Antibody Fv variants against a Gallibacterium tail protein

Target sequence: MTKVKTDNQKTVTLTTKIKRGENTITDIVINKPNVFALKGLKLVDVLNVDVDAITKLLPRVTSPALTEMEIKSLDIVDFTELATSVITFFIKPDQLETA

Starting Fv: VH: EVQLQQSGPELVKPGASVKMSCKASGYDFTIWIMHWVKQKPGQGLEWIGYIFAYEDDIKYNEKFKGKATLTSDKSSSTAYMELSSLTSEDSAVYYCARGPPFYYWGQGTLVTVSA VL: DIVMTQSPATLSVTPGDRVSLSCRASQSVYPHLHWYRQKSHESPRLLIKYISKSVSGIPSRFSGSGSGSDFTLSINSVEPEDVGVYYCQNSYSGKVTFGSGTKLEIK

Folding the sequences together gives this model.
């Protein structure tokens, strides 16, 4: 479930927890992408929810920072929630629902 | 409110070209991707390509390379599609749509190619 | 290229019926699967995005499910206004493909 909190952050609660040793990760904070987060990526690919582009972007903008391997192993519902939540930072608030 | 207003119907002869428009309003035209879709009478939807004005990025379905040419004008928030060397197989309704997912569609432009 | 196969081609139903429309992709289209309805003489209308996400303004009787390459649009109680052609649509590497369509008719 995605909650819109601030212009610079959004929190996504995963439906399938990520394990890191003895720890589990349930909540992911997505930070608004800056110029460095988009390095080597085309905005069109991000807006198209291209899996390769999103997999490269998410590690740069998540807290805790997810690895590409963790992202590739996500449940489809969780991947989609993370991807669509990132995209909302590129869209004016009155257009968010149609992204 | 978001609107995609397409140009009116075209009746054209084989071998000619036609250029149609899709005028966008109610949103920032440059940061949303505009697609074009063909639908022959009584048939399904066929993707032609897209144009993304922010990066000047254009992609075509291979089937339509050489047939369709996509352009845009940022100052008028208008996307254009030109179809060349028209044949009866080009007779269809042509839609512009913003997405994907395609939440907003134009009303369609009917092209009729008749000798 | 990805082939999108929809079945059945035509479905004749009675108002109140629960129906399921099938869409199969020739390969995984994760997560890019959206559903549209097109009524006669109208543009398509988005019903479900990203396999199962709801769309504002769409009646709750419409739901989507599926994974990998097999997807279903469900209508839990068909209404007369649901007559039309239903299309699934994917995206892969910026390319878009529509399914062949399922025509929903009222008996």
């Amino acid at each position: 479930m995605t909650k819109v909190k601030t212009d610079n952050q959004k929190t996504v609660t995963l439906t399938t927890k990520i394990k890191r040793g003895e720890n589990t990760i349930t909540d992911i904070v997505i930070n608004k992408p800056n110029v460095f987060a988009l390095k080597g990526l085309k905005l069109v690919d991000v807006l198209n929810v291209d899996v390769d582009a999103i997999t490269k972007l998410l590690p740069r903008v998540t807290s805790p920072a997810l690895t590409e391997m963790e992202i590739k192993s996500l449940d489809i519902v969780d991947f989609t929630e993370l991807a669509t939540s990132v995209i909302t930072f590129f869209i004016k608030p009155d257009q968010l629902e149609t992204a | 409110e978001v609107q995609l207003q397409q140009s009116g119907p075209e009746l054209v002869k084989p071998g000619a070209s036609v250029k149609m428009s899709c005028k966008a309003s109610g949103y920032d035209f440059t940061i949303w991707i505009m697609h074009w879709v063909k639908q022959k009478p009584g048939q399904g939807l066929e993707w032609i390509g897209y144009i993304f004005a922010y990066e000047d990025d254009i992609k075509y379905n291979e089937k339509f390379k050489g047939k369709a040419t996509l352009t845009s004008d940022k100052s008028s928030s208008t996307a254009y599609m030109e179809l060349s060397s028209l044949t009866s197989e080009d007779s269809a309704v042509y839609y512009c749509a913003r997405g994907p997912p395609f939440y907003y569609w134009g009303q369609g432009t009917l092209v009729t190619v008749s000798a | 290229d990805i082939v999108m196969t929809q079945s059945p081609a035509t479905l004749s139903v009675t108002p109140g019926d629960r129906v399921s429309l099938s869409c199969r992709a020739s390969q995984s289209v994760y997560p890019h699967l959206h559903w549209y309805r097109q009524k006669s003489h109208e543009s398509p209308r988005l019903l479900i995005k990203y396999i199962s996400k709801s769309v504002s303004g769409i009646p709750s009787r419409f739901s989507g499910s599926g994974s990998g390459s097999d997807f279903t649009l469900s209508i839990n109680s068909v209404e007369p206004e649901d007559v039309g052609v239903y299309y699934c649509q994917n995206s892969y590497s910026g390319k878009v493909t529509f399914g062949s369509g399922t025509k929903l008719e009222i008996k």

The site combines helices and loops. The heavy chain (HC) meets target K42, L43, V44 and L47 and the C-terminal stretch around Q95 to A99. The light chain (LC) covers target V49 and the helix bearing I76, F79, T80 and T84. Numbering is sequential along each chain, and residues without HC or LC belong to the target.

All structures and binding changes here are computed, not measured. Each variant is compared with the template, the best design up to that point.

1. I to M at HC position 31 with P to L at LC position 31: a better predicted binder. HC M31 grazes L43 as well as L47 and F90. LC P31 lies against I76 and F79, whereas leucine reaches V49, F79 and T80. Either could improve the nonpolar fit, and both enter the template.

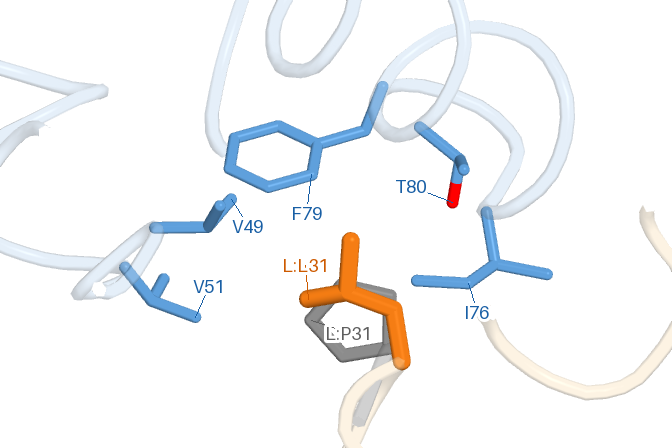
P to L at LC 31 near V49, I76, F79 and T80, with the old side chain gray, the new one orange and target residues blue. These views use one predicted model apiece and draw its polar contacts as dashes; the text follows the consensus of the predictions, so the two can differ.

2. G to T at HC position 26 with Y to E at LC position 30 makes predicted binding stronger. HC 26 loses a backbone hydrogen bond to Q95, and LC 30 rests on V51 before and after. Elsewhere, HC M31 settles onto L43 and HC Y103 onto E97, while HC W32 leaves I91 and HC R98 leaves Q95. These mixed shifts offer no clear explanation. Both changes are kept.

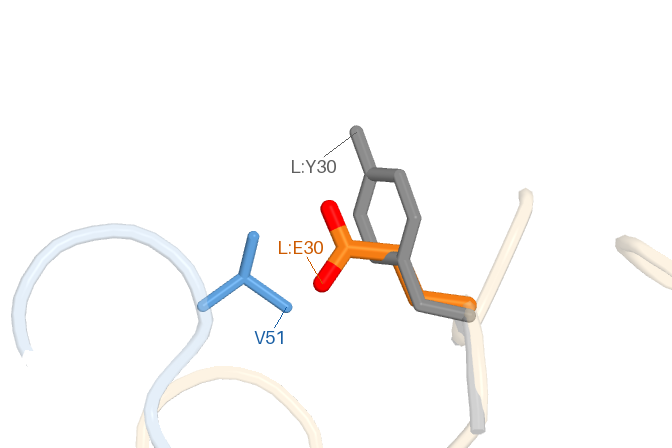
Y to E at LC 30 beside V51.

3. Our model estimates that H to G at LC position 32 greatly diminishes binding. The histidine lies against V49 and hydrogen-bonds to its backbone. Glycine has no side chain for either job, which probably explains why no reliable complex emerges. The histidine stays.

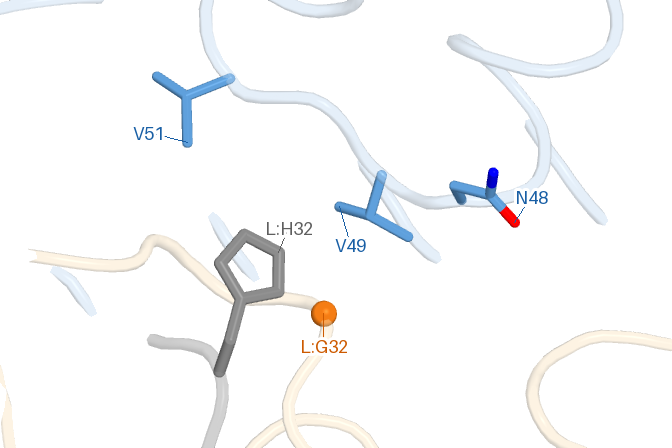
H to G at LC 32 near N48, V49 and V51.

4. Introduced together, Y to T at HC position 103 and L to H at LC position 31 give a severely compromised predicted affinity. The template's tyrosine contacts E97 and T98, and its leucine I76, F79 and T80. A polar histidine may suit that largely hydrophobic patch poorly, but the variant's placement is uncertain and neither change is isolated. Both are dropped.

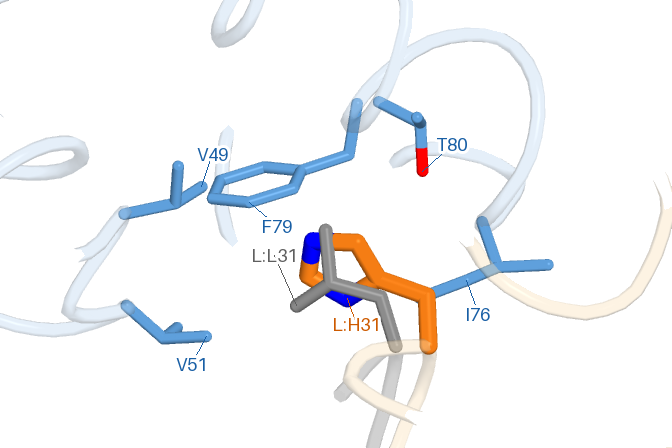
L to H at LC 31 near V49, I76, F79 and T80.

5. Y to H at LC position 50 pushes predicted binding downward. Tyrosine spans V49, T80 and T84, while histidine keeps only T80. The larger ring seems needed to bridge loop and helix, and it stays in the template.

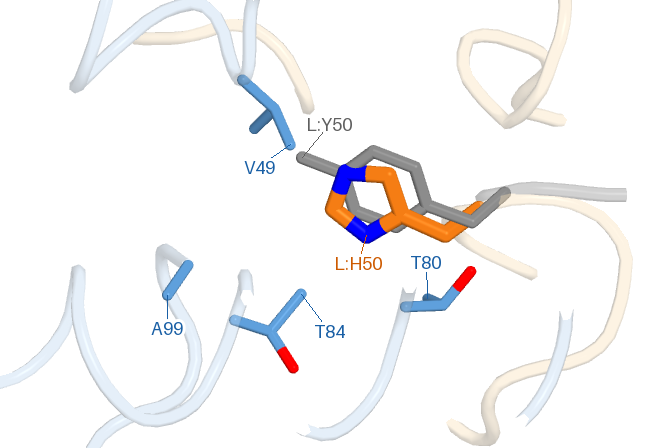
Y to H at LC 50 near V49, T80 and T84.

6. Against the template, H to Y at LC position 32 is computed to bind far worse, with no dependable docking. Tyrosine is aromatic but longer, and probably cannot reproduce the histidine's hydrogen bond to the V49 backbone. Together with glycine's result, this suggests a need for precise size and geometry. The change is discarded.

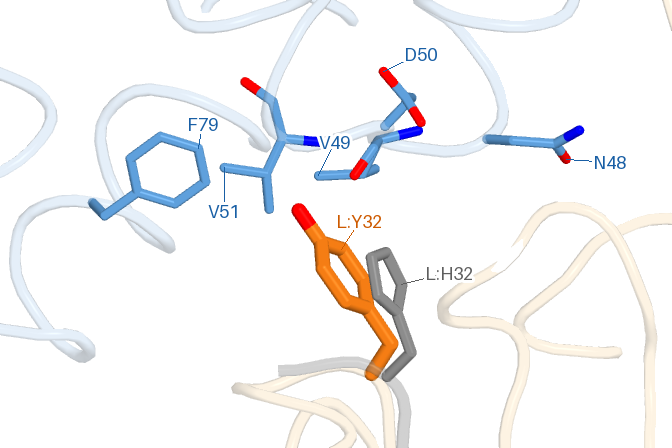
H to Y at LC 32 near N48, V49, D50 and V51.

7. D to H at HC position 28 with I to M at HC position 33: a much worse predicted binder, which the model cannot place reliably. The aspartate sits against K92, and the isoleucine against V44 and L47. Losing a complementary charge or a branched hydrophobic shape could each be responsible. Neither change is kept.

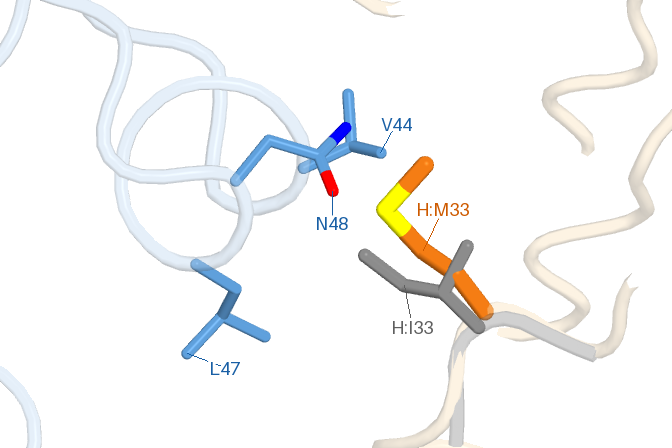
I to M at HC 33 near V44, L47 and N48.

8. Y to L at HC position 27 with F to Y at HC position 52 makes predicted binding far weaker and leaves the complex ill defined. HC Y27 only brushes Q95, whereas HC F52 covers L43, V44 and L47. A hydroxyl in that greasy patch is a plausible cause, though untested alone. The template stands.

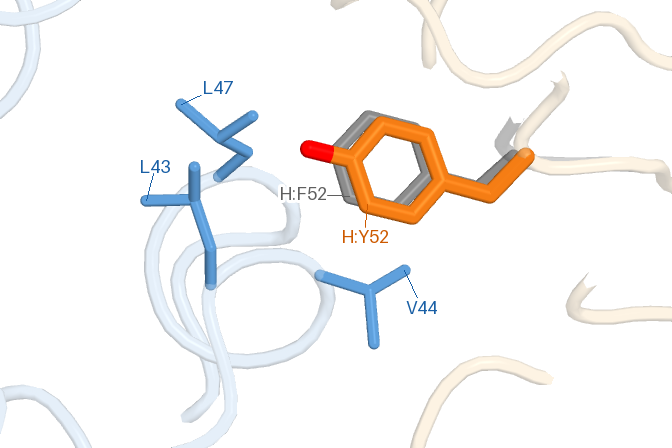
F to Y at HC 52 near L43, V44 and L47.

9. The model estimates that E to R at HC position 55 with Y to G at HC position 103 sharply diminishes binding, and it finds no convincing arrangement. The glutamate lies along K42 and L43 and accepts backbone hydrogen bonds from L43 and V44. Arginine cannot accept these and may repel K42, while glycine removes the ring touching E97 and T98. Both are dropped.

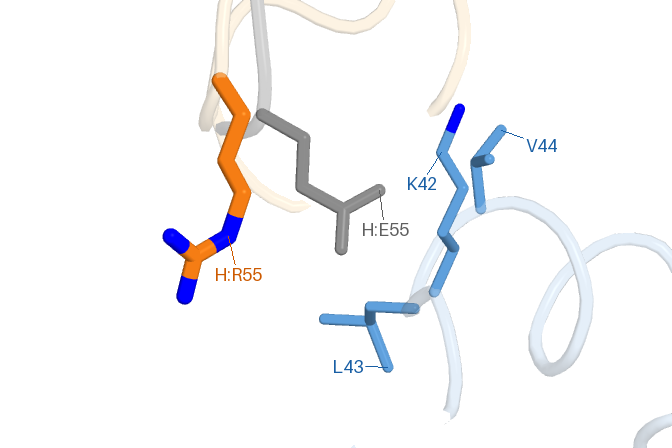
E to R at HC 55 near K42, L43 and V44.

10. Introduced alone, Y to R at HC position 104 gives an improved predicted affinity. Tyrosine presses on T98, and arginine merely skims it. No new contact accounts for the gain. HC R104 joins the template.

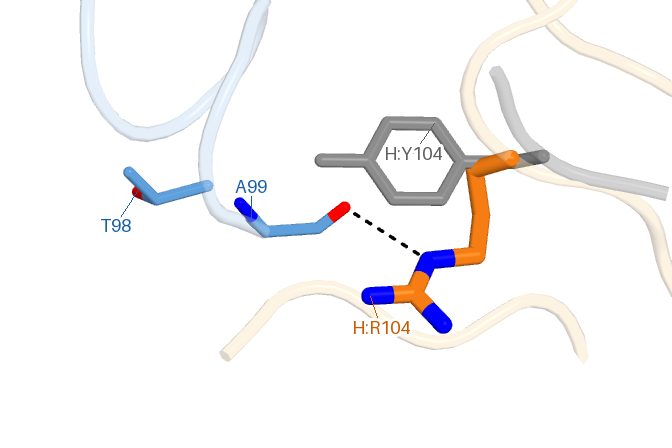
Y to R at HC 104 near T98 and A99.

11. E to F at HC position 55 with Y to N at LC position 50 pushes predicted binding steeply downward, leaving no trustworthy pose. Phenylalanine cannot hydrogen-bond to the backbone of L43 and V44, and asparagine is probably too short to span V49, T80 and T84. Either loss could suffice, and neither change is retained.

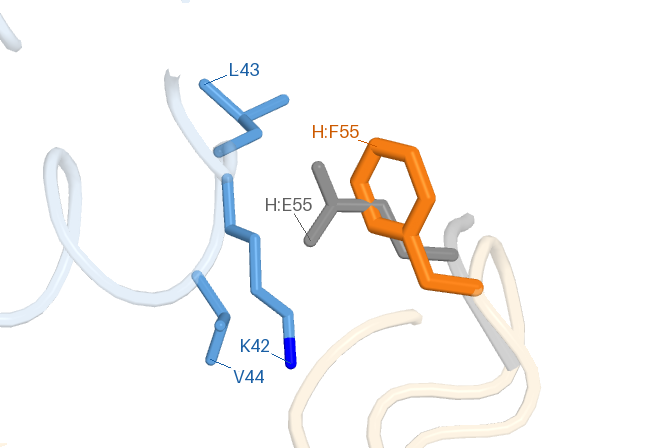
E to F at HC 55 near K42, L43 and V44.

12. D to A at HC position 57, R to Y at HC position 104, Y to K at LC position 92 and S to N at LC position 93 together compute as better than the template. HC 57 trades a salt bridge with K42 for a light touch on V44, and HC 104 grazes E97 instead of T98. LC 92 still has no stable contact, LC N93 brushes D50, and LC K53 gains T80. The source of the gain is unclear, but the salt bridge appears dispensable. All four carry forward, undoing variant 10.

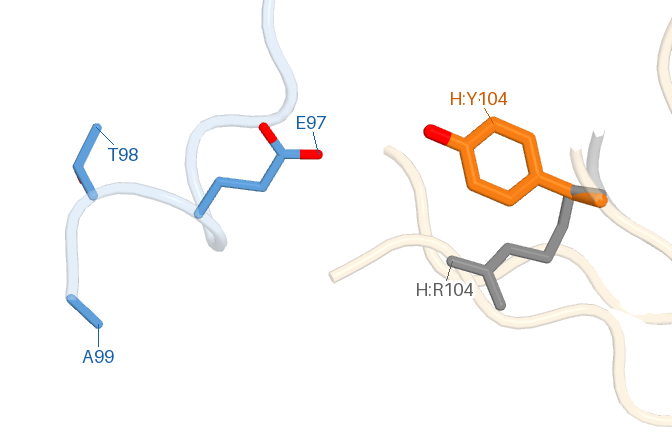
R to Y at HC 104 near E97, T98 and A99.

13. L to Y at LC position 31: a worse predicted binder. Tyrosine keeps V49, I76 and F79, and adds V51 and a hydrogen bond to the V49 backbone. However, both it and LC K53 lose T80, so the bulkier ring may disturb the fit against the helix. Leucine stays.

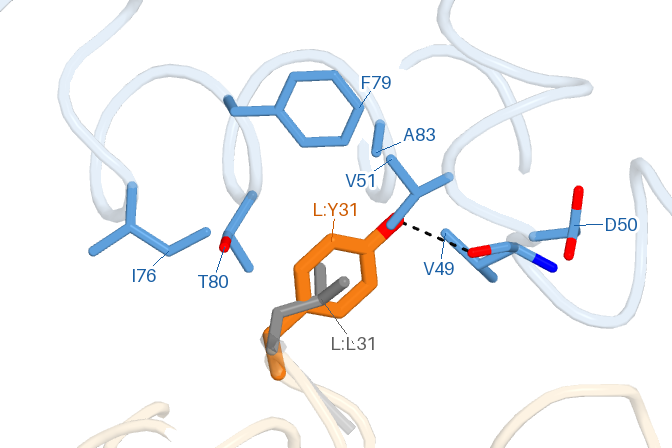
L to Y at LC 31 near V49, V51, I76, F79 and T80.

14. T to G at HC position 26, A to D at HC position 57, E to Y at LC position 30 and L to P at LC position 31 make predicted binding much weaker. These returns to starting residues affect faint contacts with D94 and V44, the contact with V51, and leucine's hold on V49, I76, F79 and T80. With no credible complex, their effects cannot be separated. None is adopted.

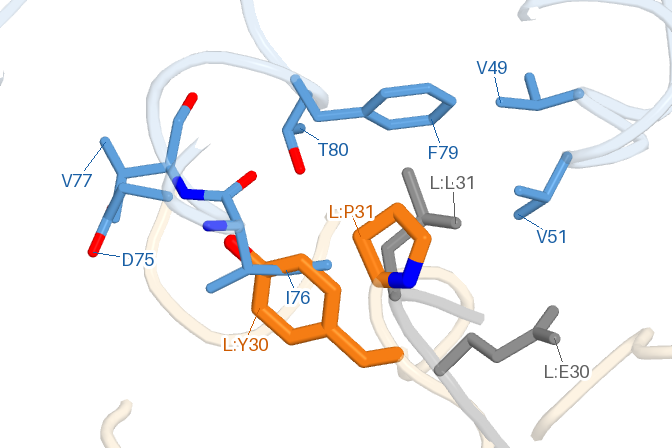
L to P at LC 31 and E to Y at LC 30 near V49, V51, I76, F79 and T80.

15. By the model's estimate, Y to W at HC position 27 with F to V at HC position 52 greatly diminishes binding. Tryptophan reaches K92 where tyrosine has no lasting contact, but valine holds only V44, giving up L43 and L47. HC E55 also loses K42, LC L31 loses V49 and LC K53 loses T80. Reduced hydrophobic coverage is a likely contributor. Both are dropped.

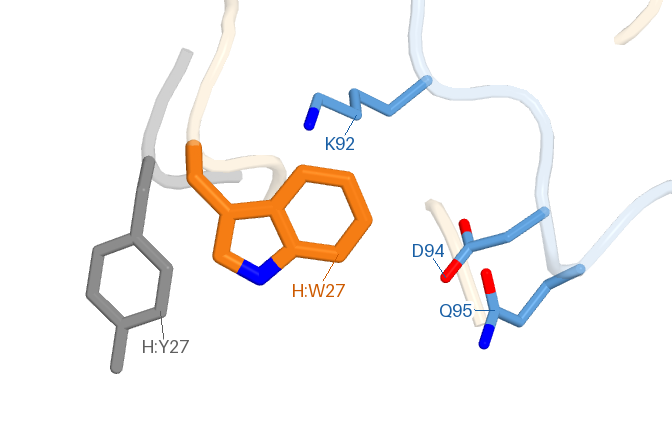
Y to W at HC 27 near K92, D94 and Q95.

16. Introduced together, D to M at HC position 28 and L to G at LC position 31 give a badly compromised predicted affinity and an unresolved pose. Methionine removes a negative charge at the edge of K92. Glycine removes the side chain covering V49, I76, F79 and T80, plausibly the larger loss. The template is unchanged.

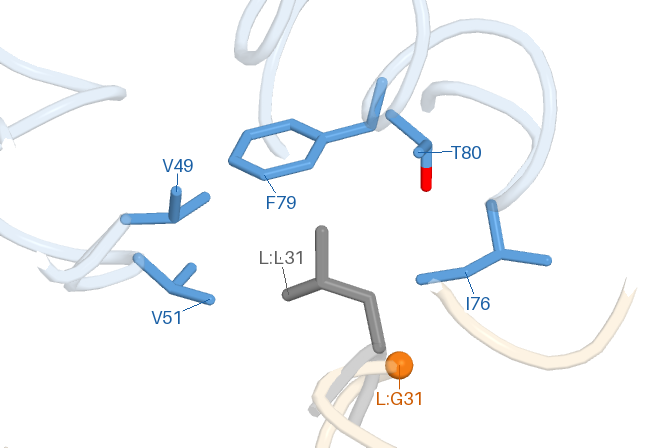
L to G at LC 31 near V49, I76, F79 and T80.

17. Y to R at HC position 50 with Y to I at LC position 50 pushes predicted binding far down. Arginine scarcely reaches V44, which HC Y50 covers. Isoleucine keeps T80 but not V49 or T84, much like histidine earlier. LC L31 loses T80 and LC K53 loses T80 and T84, suggesting a looser grip on the helix. Both tyrosines stay.

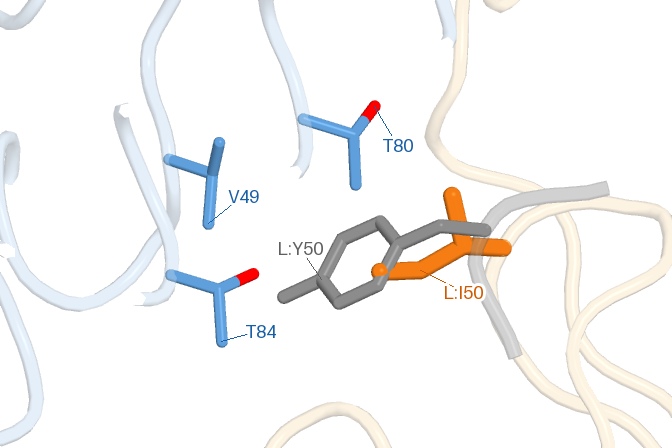
Y to I at LC 50 near V49, T80 and T84.

18. Against the template, W to G at HC position 32 with Y to A at HC position 103 is computed to bind better. Neither ring has a steady contact in this template. Glycine now brushes Q95, and alanine rests on E97. New hydrogen bonds link HC V2 and HC T26 to D94, and HC R98 to Q95, although LC K53 loses T80. Removing bulk may let the target's C-terminal stretch settle closer. Both changes are kept.

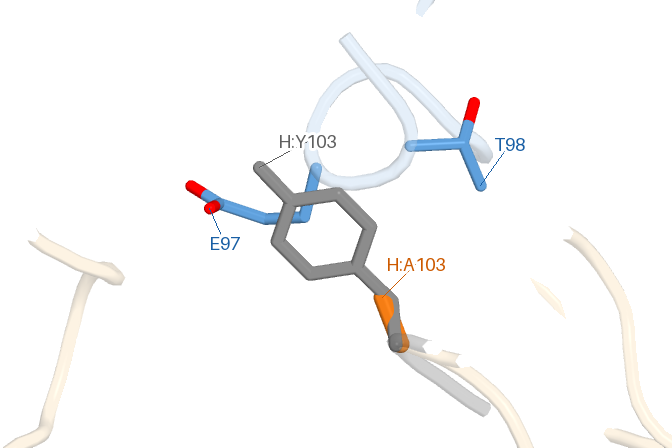
Y to A at HC 103 near E97 and T98.

Variant 18 is the best design overall, with a confidently modelled interface and far better predicted binding than the start. It carries HC T26, M31, G32, A57 and A103, and LC E30, L31, K92 and N93.

Final Fv: VH: EVQLQQSGPELVKPGASVKMSCKASTYDFTMGIMHWVKQKPGQGLEWIGYIFAYEDAIKYNEKFKGKATLTSDKSSSTAYMELSSLTSEDSAVYYCARGPPFAYWGQGTLVTVSA VL: DIVMTQSPATLSVTPGDRVSLSCRASQSVELHLHWYRQKSHESPRLLIKYISKSVSGIPSRFSGSGSGSDFTLSINSVEPEDVGVYYCQNSKNGKVTFGSGTKLEIK

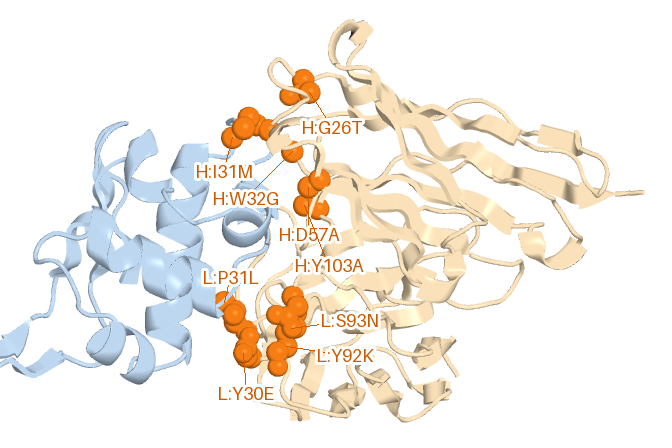
The final complex, with the target pale blue, the binder pale orange and side chains that differ from the start as orange spheres.

The predictions favor three side chains around V49 and the neighboring helix: histidine at LC 32 to bond to the V49 backbone, tyrosine at LC 50 to span V49, T80 and T84, and a medium aliphatic leucine at LC 31. Single changes support each, arguing against glycine or tyrosine at LC 32, histidine at LC 50 and tyrosine at LC 31.

Over L43, V44 and L47, they favor hydrophobic cover from HC F52, I33, Y50 and M31, with HC E55 accepting backbone hydrogen bonds. Around K92 to A99, they favor an acidic HC D28, hydrogen bonds from HC T26, HC R98 and LC K49, and small residues at HC 32 and 103 together. These preferences rest on combined changes or modelled contacts and are less certain. Threonine and glycine at HC 103 appear only in poorly predicted pairs, so small size alone is no guarantee. The predictions mainly warn against shrinking the central hydrophobic side chains, making them polar, or giving up the backbone hydrogen bonds of LC H32 and HC E55.